Designing a minibinder for a DUF6455 domain-containing protein

How can a small helical protein cover oily side chains while also accommodating the charged ones beside them? That is the problem posed by this site on a DUF6455 domain-containing protein from Paracoccaceae.

Target sequence: MGIFDKFGRRASVMGKMAETVGVDFAEQVARNPAMASTYREAVMRCVHCTHDGACKSWMAKHPQAAHAPDYCRNKDLLERLAGE

Starting binder, 94 residues: DKKKIFKSIKKAIKRIKESIKEFEKKVKDEELKEIVEEFEEKYKELQRISEEAEKYEDKDKEKARKLLKKVLNLIQILDIVLITLKKRFFYFLN

The predicted pose of the binder on its target:
């Protein structure tokens, strides 16, 4: 699996989690270029996450949710963006 | 403002191309050829999708918006990979 596929898959998972809690991360970056570094850090947290199986299963059961799972390394970021 | 977004995208595409060239100069190892080829493939994909998004901006705004989201995501992935590889190979520069 190539390095681009690895990062791309994790960015997709992170994007789905954001969508689940009401955050359109791509739109956040489009409106505010300063969010680019925040987006990249969020992807890297997801790349280093060991809960990707649990995360995908959880999202399959929760098309929408008020809170990300407690194990999500982006929970605080995503919930902060959702409240804005 | 769609003009501002496409201008920013074109600037990002140019910056990415320059970064790929810089990386290629600093890494002379044949073993990294596959990574460089992957960069070039993704760069071509970025150009193609960006041109398609711009083509549909006045014809089908929803299609253009979806393509634009793909472009912005791909730009970030390319940047992440470039930053990661620079950190890994920065040893030879120091």
């Amino acid at each position: 699996m190539g390095i681009f596929d690895k990062f791309g898959r994790r960015a997709s998972v992170m994007g789905k989690m954001a969508e689940t809690v009401g955050v359109d991360f791509a739109e956040q970056v489009a409106r505010n270029p300063a969010m680019a570094s925040t987006y990249r850090e969020a992807v890297m947290r997801c790349v280093h996450c060991t809960h990707d199986g649990a995360c995908k299963s959880w999202m399959a059961k929760h098309p929408q949710a008020a809170h990300a799972p407690d194990y999500c390394r982006n929970k605080d970021l995503l919930e902060r963006l959702a409240g804005e | 403002d769609k003009k501002k977004i496409f201008k920013s995208i074109k600037k990002a595409i140019k910056r990415i191309k320059e970064s790929i060239k810089e990386f290629e100069k600093k890494v002379k190892d044949e073993e990294l050829k596959e990574i460089v080829e992957e960069f070039e493939e993704k760069y071509k994909e970025l150009q193609r999708i960006s041109e398609e998004a711009e083509k549909y901006e006045d014809k089908d705004k929803e299609k253009a918006r979806k393509l634009l989201k793909k472009v912005l995501n791909l730009i970030q992935i390319l940047d992440i990979v470039l930053i990661t590889l620079k950190k890994r190979f920065f040893y030879f520069l120091n």

Every structure and every effect on binding described here comes from computation, not experiment.

At the start, the binder's second and third helices surround target Phe4, and the third also reaches target Phe7, Tyr39 and Arg40. Mutations always refer to the binder. Each design is built on, and compared with, the best so far, called the current lead.

In what direction, if any, would Leu85Ile move binding?

Prediction: It stays about where it is, so the current lead stands. Binder Leu85, on the third helix, only grazes target Ile3, and isoleucine makes no lasting contact. There seems little to lose here.

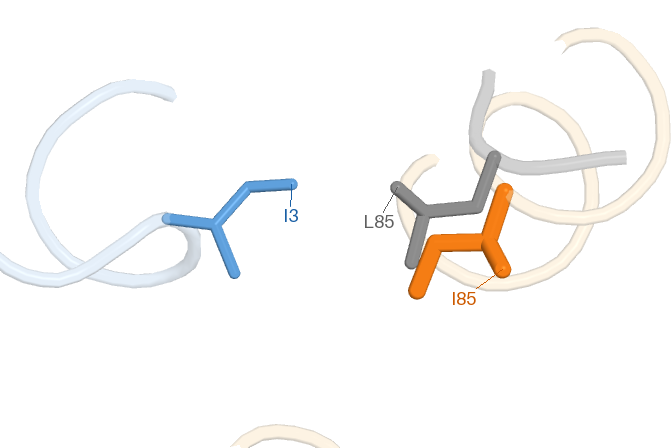
Leu85Ile is shown near target Ile3, with the old side chain gray, the new one orange and the target blue. Only one of the repeated predictions is pictured each time, with dashes for its possible hydrogen bonds; the discussion ignores those that don't recur across predictions.

How does binding shift, if at all, with Ile83Tyr + Leu85Tyr?

Prediction: It shifts downward, and both mutations are dropped. In the current lead, binder Ile83 rests against target Arg40 and binder Leu85 brushes target Ile3. The bulky rings may fit poorly on the third helix, but this design cannot be placed reliably, leaving the cause unknown.

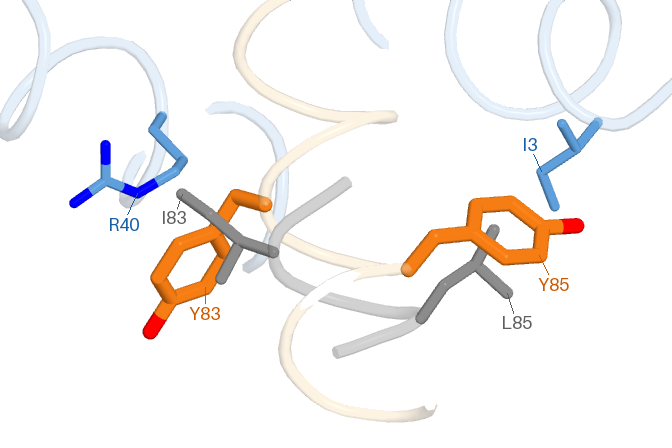
Ile83Tyr + Leu85Tyr is shown with target Ile3 and Arg40.

Is binding preserved with Glu38Ala + Ile77Asn?

Prediction: No, it is greatly reduced, and the pair is discarded. Binder Glu38, on the second helix, touches target Phe4, while binder Ile77, on the third, lies against target Phe7, Gly8 and Ala11. The new contacts are uncertain, but a polar amide plausibly suits that nonpolar patch badly.

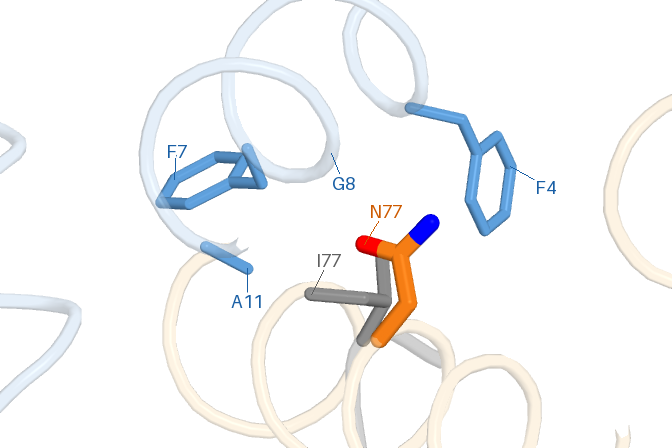
Ile77Asn is shown with target Phe4, Phe7, Gly8 and Ala11.

If the binder carried Glu38Trp + Ile80Leu, would binding get stronger?

Prediction: No, it would weaken, so the current lead stays. Binder Ile80, on the third helix, sits among target Phe7, Arg40 and Val43. Leucine branches differently, and tryptophan adds bulk beside target Phe4. Either could spoil the fit, and no dependable arrangement emerges to tell which.

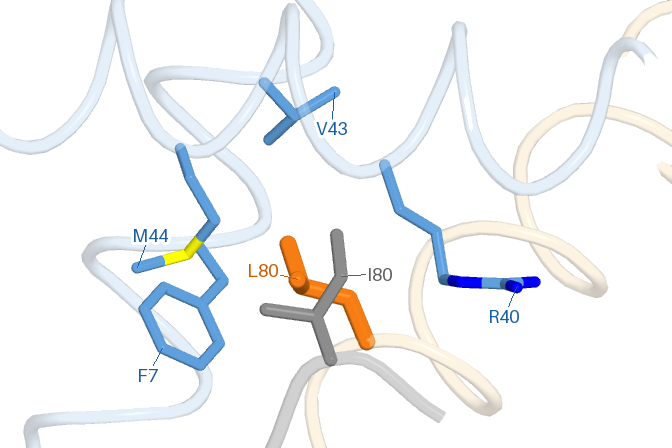
Ile80Leu is shown with target Phe7, Arg40, Val43 and Met44.

Does Lys42Asp + Ile77Val compromise binding?

Prediction: Yes, severely, and neither is kept. Binder Lys42, on the second helix, lays its long side chain against target Phe4. Aspartate shortens it and reverses its charge, while valine trims the side chain facing target Phe7. Lost packing is a reasonable guess, though the modelled complex is too uncertain to confirm it.

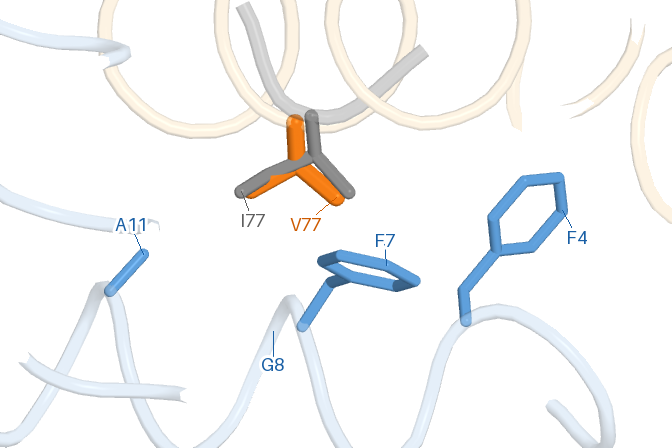
Ile77Val is shown with target Phe4, Phe7, Gly8 and Ala11.

Which way, if any, would Phe39Tyr move binding?

Prediction: Neither way to speak of, and it is not adopted. Either ring at this second-helix position meets target Phe4, so the hydroxyl seems tolerated. Elsewhere, target Ile3 exchanges its contact with binder Val81 for one with binder Ile35.

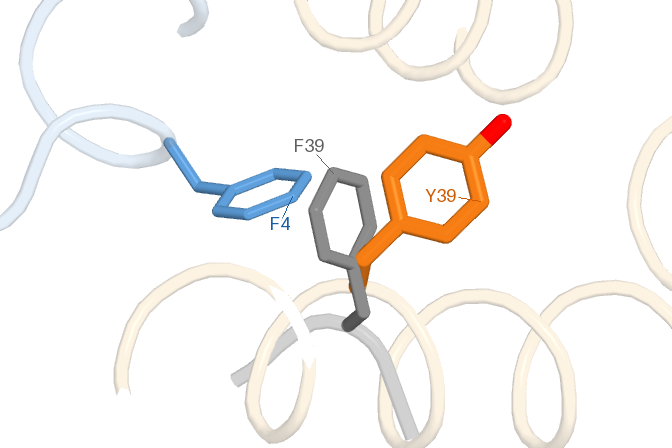
Phe39Tyr is shown with target Phe4.

What shift in binding, if any, comes with Lys69Asn + Ile80Asp?

Prediction: A steep fall, so the pair is set aside. Asparagine lacks the charge for binder Lys69's salt bridge to target Asp24, and aspartate puts a charge where binder Ile80 meets target Phe7 and Val43. Both third-helix changes could be costly, but there is no trustworthy structure to inspect.

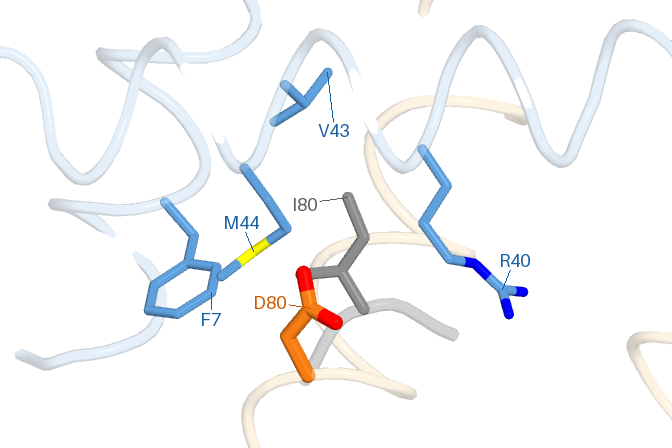
Ile80Asp is shown with target Phe7, Arg40, Val43 and Met44.

Does the Glu38Gln + Ile77Asn design preserve binding?

Prediction: No, binding drops sharply, and the current lead remains. Glutamine removes a negative charge near target Asp5 while keeping glutamate's size, yet the binder finds no convincing placement. Both designs containing Ile77Asn fare very poorly, which casts suspicion on it without isolating it.

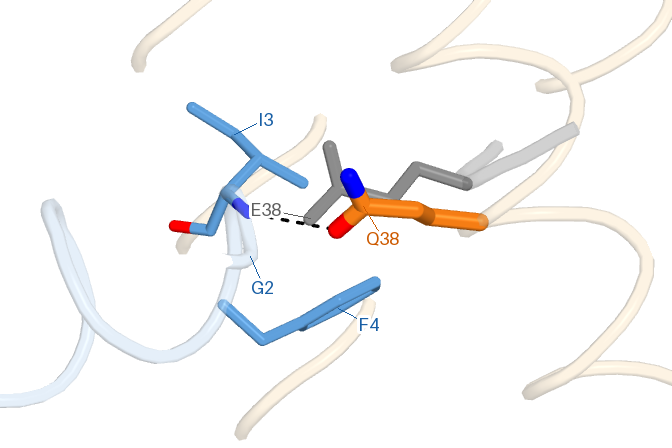
Glu38Gln is shown with target Gly2, Ile3 and Phe4.

Would Ser8Arg make binding stronger?

Prediction: Yes, and this design becomes the current lead. Binder Ser8, on the first helix, has no stable partner on the target. Arginine hydrogen-bonds to the backbone of target Val29 and Ala30 and leans on target Pro33, so its reach probably explains the gain. Meanwhile, binder Arg65 gains a salt bridge to target Glu27, binder Gln76 settles against target Ala36 and Arg40, and binder Ile83 leaves that arginine.

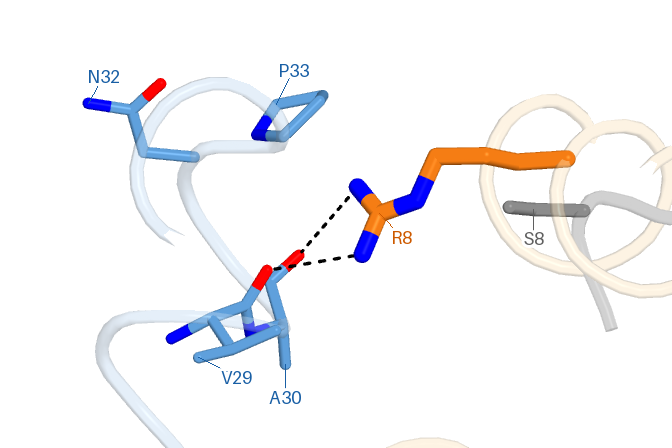
Ser8Arg is shown with target Val29, Ala30, Asn32 and Pro33.

Does Arg65Tyr + Thr84Tyr compromise binding relative to the current lead?

Prediction: No, it improves binding, and both third-helix mutations are carried forward. Binder Tyr65 replaces the salt bridge to target Glu27 with a hydrogen bond and lies against that residue and target Ala30. Binder position 84 switches from target Phe7 to Ile3. The broad rings may outweigh losses elsewhere, including binder Asp79's salt bridge to target Arg40 and binder Asn73's hydrogen bond to target Tyr39, but neither earns the credit alone.

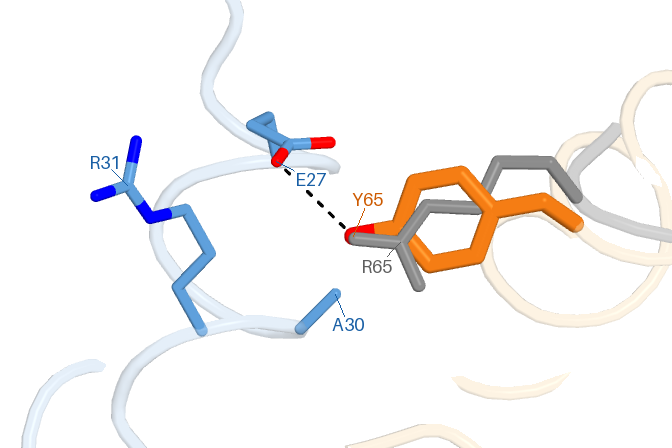
Arg65Tyr is shown with target Glu27, Ala30 and Arg31.

In what direction, if any, would Tyr65Phe + Leu72Tyr take binding?

Prediction: Downward, so neither is retained. Phenylalanine still touches target Glu27 but cannot hydrogen-bond to it, while binder position 72 meets target Ala30 as before. Binder Lys69 also loses a salt bridge to target Glu27, and binder Arg8 its bond to target Val29. These polar losses may explain the decline.

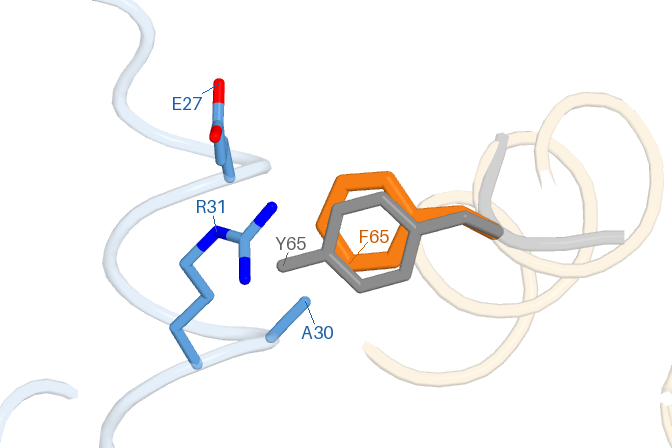
Tyr65Phe is shown with target Glu27, Ala30 and Arg31.

How, if at all, does binding shift with Phe39Met + Ile80Val?

Prediction: It hardly shifts, and the current lead is unchanged. Methionine keeps the contact with target Phe4, and the smaller valine holds target Phe7 and Arg40 but loses Val43. New contacts, from binder Tyr84 to target Met44 and binder Leu85 to target Ile3, may compensate.

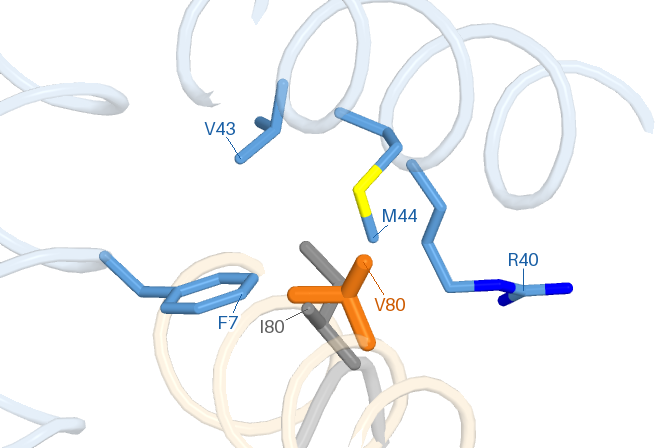
Ile80Val is shown with target Phe7, Arg40, Val43 and Met44.

Is binding preserved with Leu78Ile?

Prediction: Preserved and improved, so the mutation joins the current lead. Both isomers reach target Phe4 from the third helix, and binder Leu85 now rests against target Ile3. Branching closer to the backbone may adjust the local fit, though the contacts offer only a partial explanation.

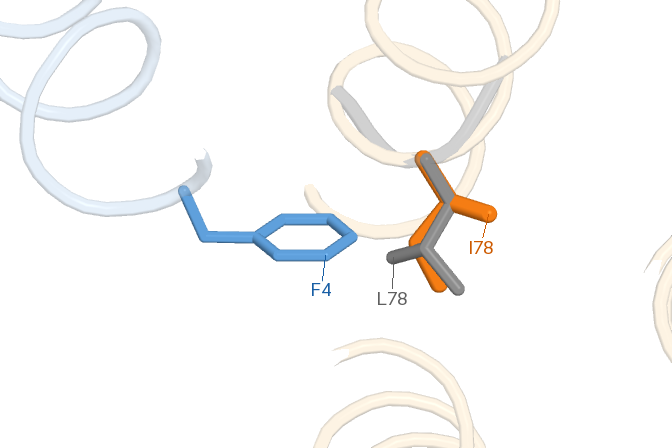
Leu78Ile is shown with target Phe4.

If the binder carried Phe39Tyr + Leu85Ala, would it bind more strongly?

Prediction: No, more weakly, and the pair is dropped. Tyrosine still meets target Phe4, but alanine loses target Ile3, which binder Ile35 picks up. Since Phe39Tyr alone is neutral in the starting binder, the shortened side chain is the likelier cause, although the background now differs.

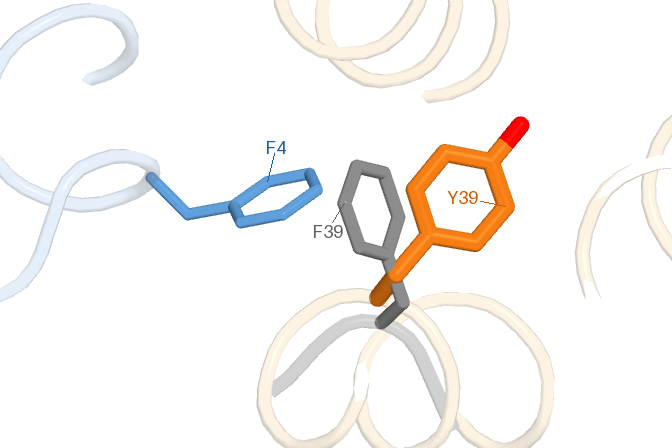
Phe39Tyr is shown with target Phe4.

Is binding compromised by Phe39Leu + Asn73Ile?

Prediction: No, it improves greatly, making this the current lead. Binder Asn73, on the third helix, only skims target Ala26 and Tyr39, whereas isoleucine nestles against both. Binder Leu39 keeps target Phe4. Binder Ile35 replaces Leu85 against target Ile3, and binder Tyr65 leaves target Ala30. Exchanging an underused amide for nonpolar packing is an appealing explanation, but the two mutations are not tested apart.

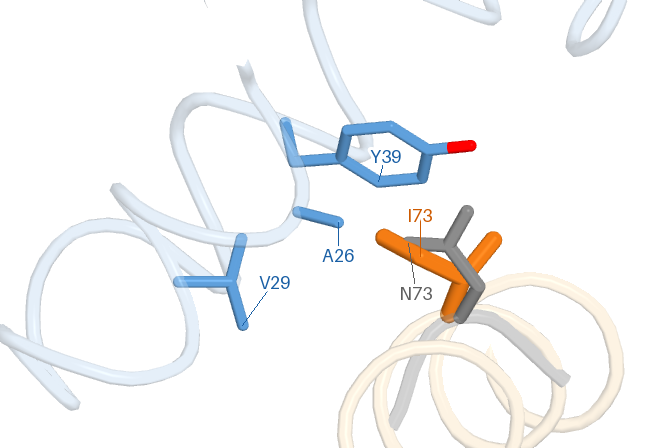
Asn73Ile is shown with target Ala26, Val29 and Tyr39.

Which way, if any, would Lys7Arg move binding?

Prediction: It essentially stays put, and the mutation is not kept. Both side chains are positive, and neither steadily engages the target from this first-helix position.

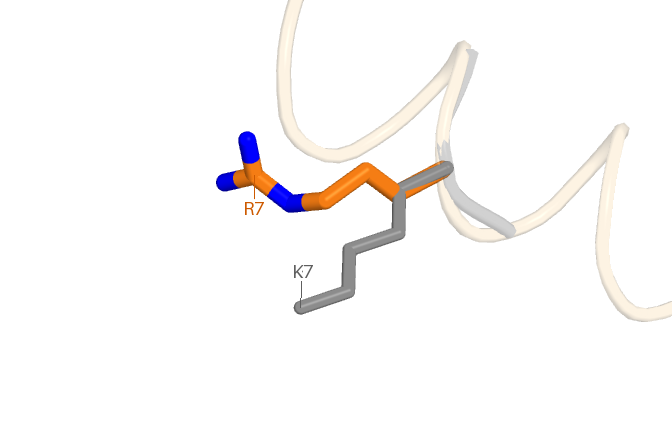
Lys7Arg is shown with no target residue close enough to draw.

The best design carries Ser8Arg + Phe39Leu + Arg65Tyr + Asn73Ile + Leu78Ile + Thr84Tyr. It is predicted to bind far better than the start, with a confidently modelled interface.

Final sequence: DKKKIFKRIKKAIKRIKESIKEFEKKVKDEELKEIVEELEEKYKELQRISEEAEKYEDKDKEKAYKLLKKVLILIQIIDIVLIYLKKRFFYFLN

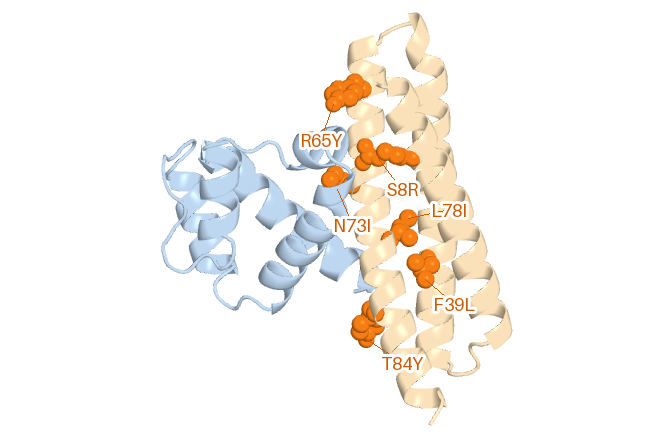
The final complex is shown with the target pale blue, the binder pale orange and the mutated side chains as orange spheres.

What, then, does this target want? The predictions favor a nonpolar core. Binder Ile35, Leu39, Ile77, Ile78, Val81 and Tyr84 cover the patch formed by target Ile3, Phe4 and Phe7, flanked by binder Glu38 and Lys42. Binder Ile80 extends the cover toward target Val43, and binder Ile73 toward target Ala26 and Tyr39. Binder position 39 appears to accept several largely nonpolar side chains.

Around that core, they favor long side chains with polar tips: binder Arg8 for the backbone of target Val29 and Ala30, binder Tyr65 for target Glu27, binder Lys69 for target Asp24 and Glu27, and binder Gln76 for target Arg40.

The cautions all come from paired mutations, so they are less certain. In the binder, the predictions disfavor polar or smaller residues at 77, aspartate at 42 or 80, tryptophan at 38 with leucine at 80, tyrosines at both 83 and 85, alanine at 85, and removing the hydroxyl at 65 or the charge at 69.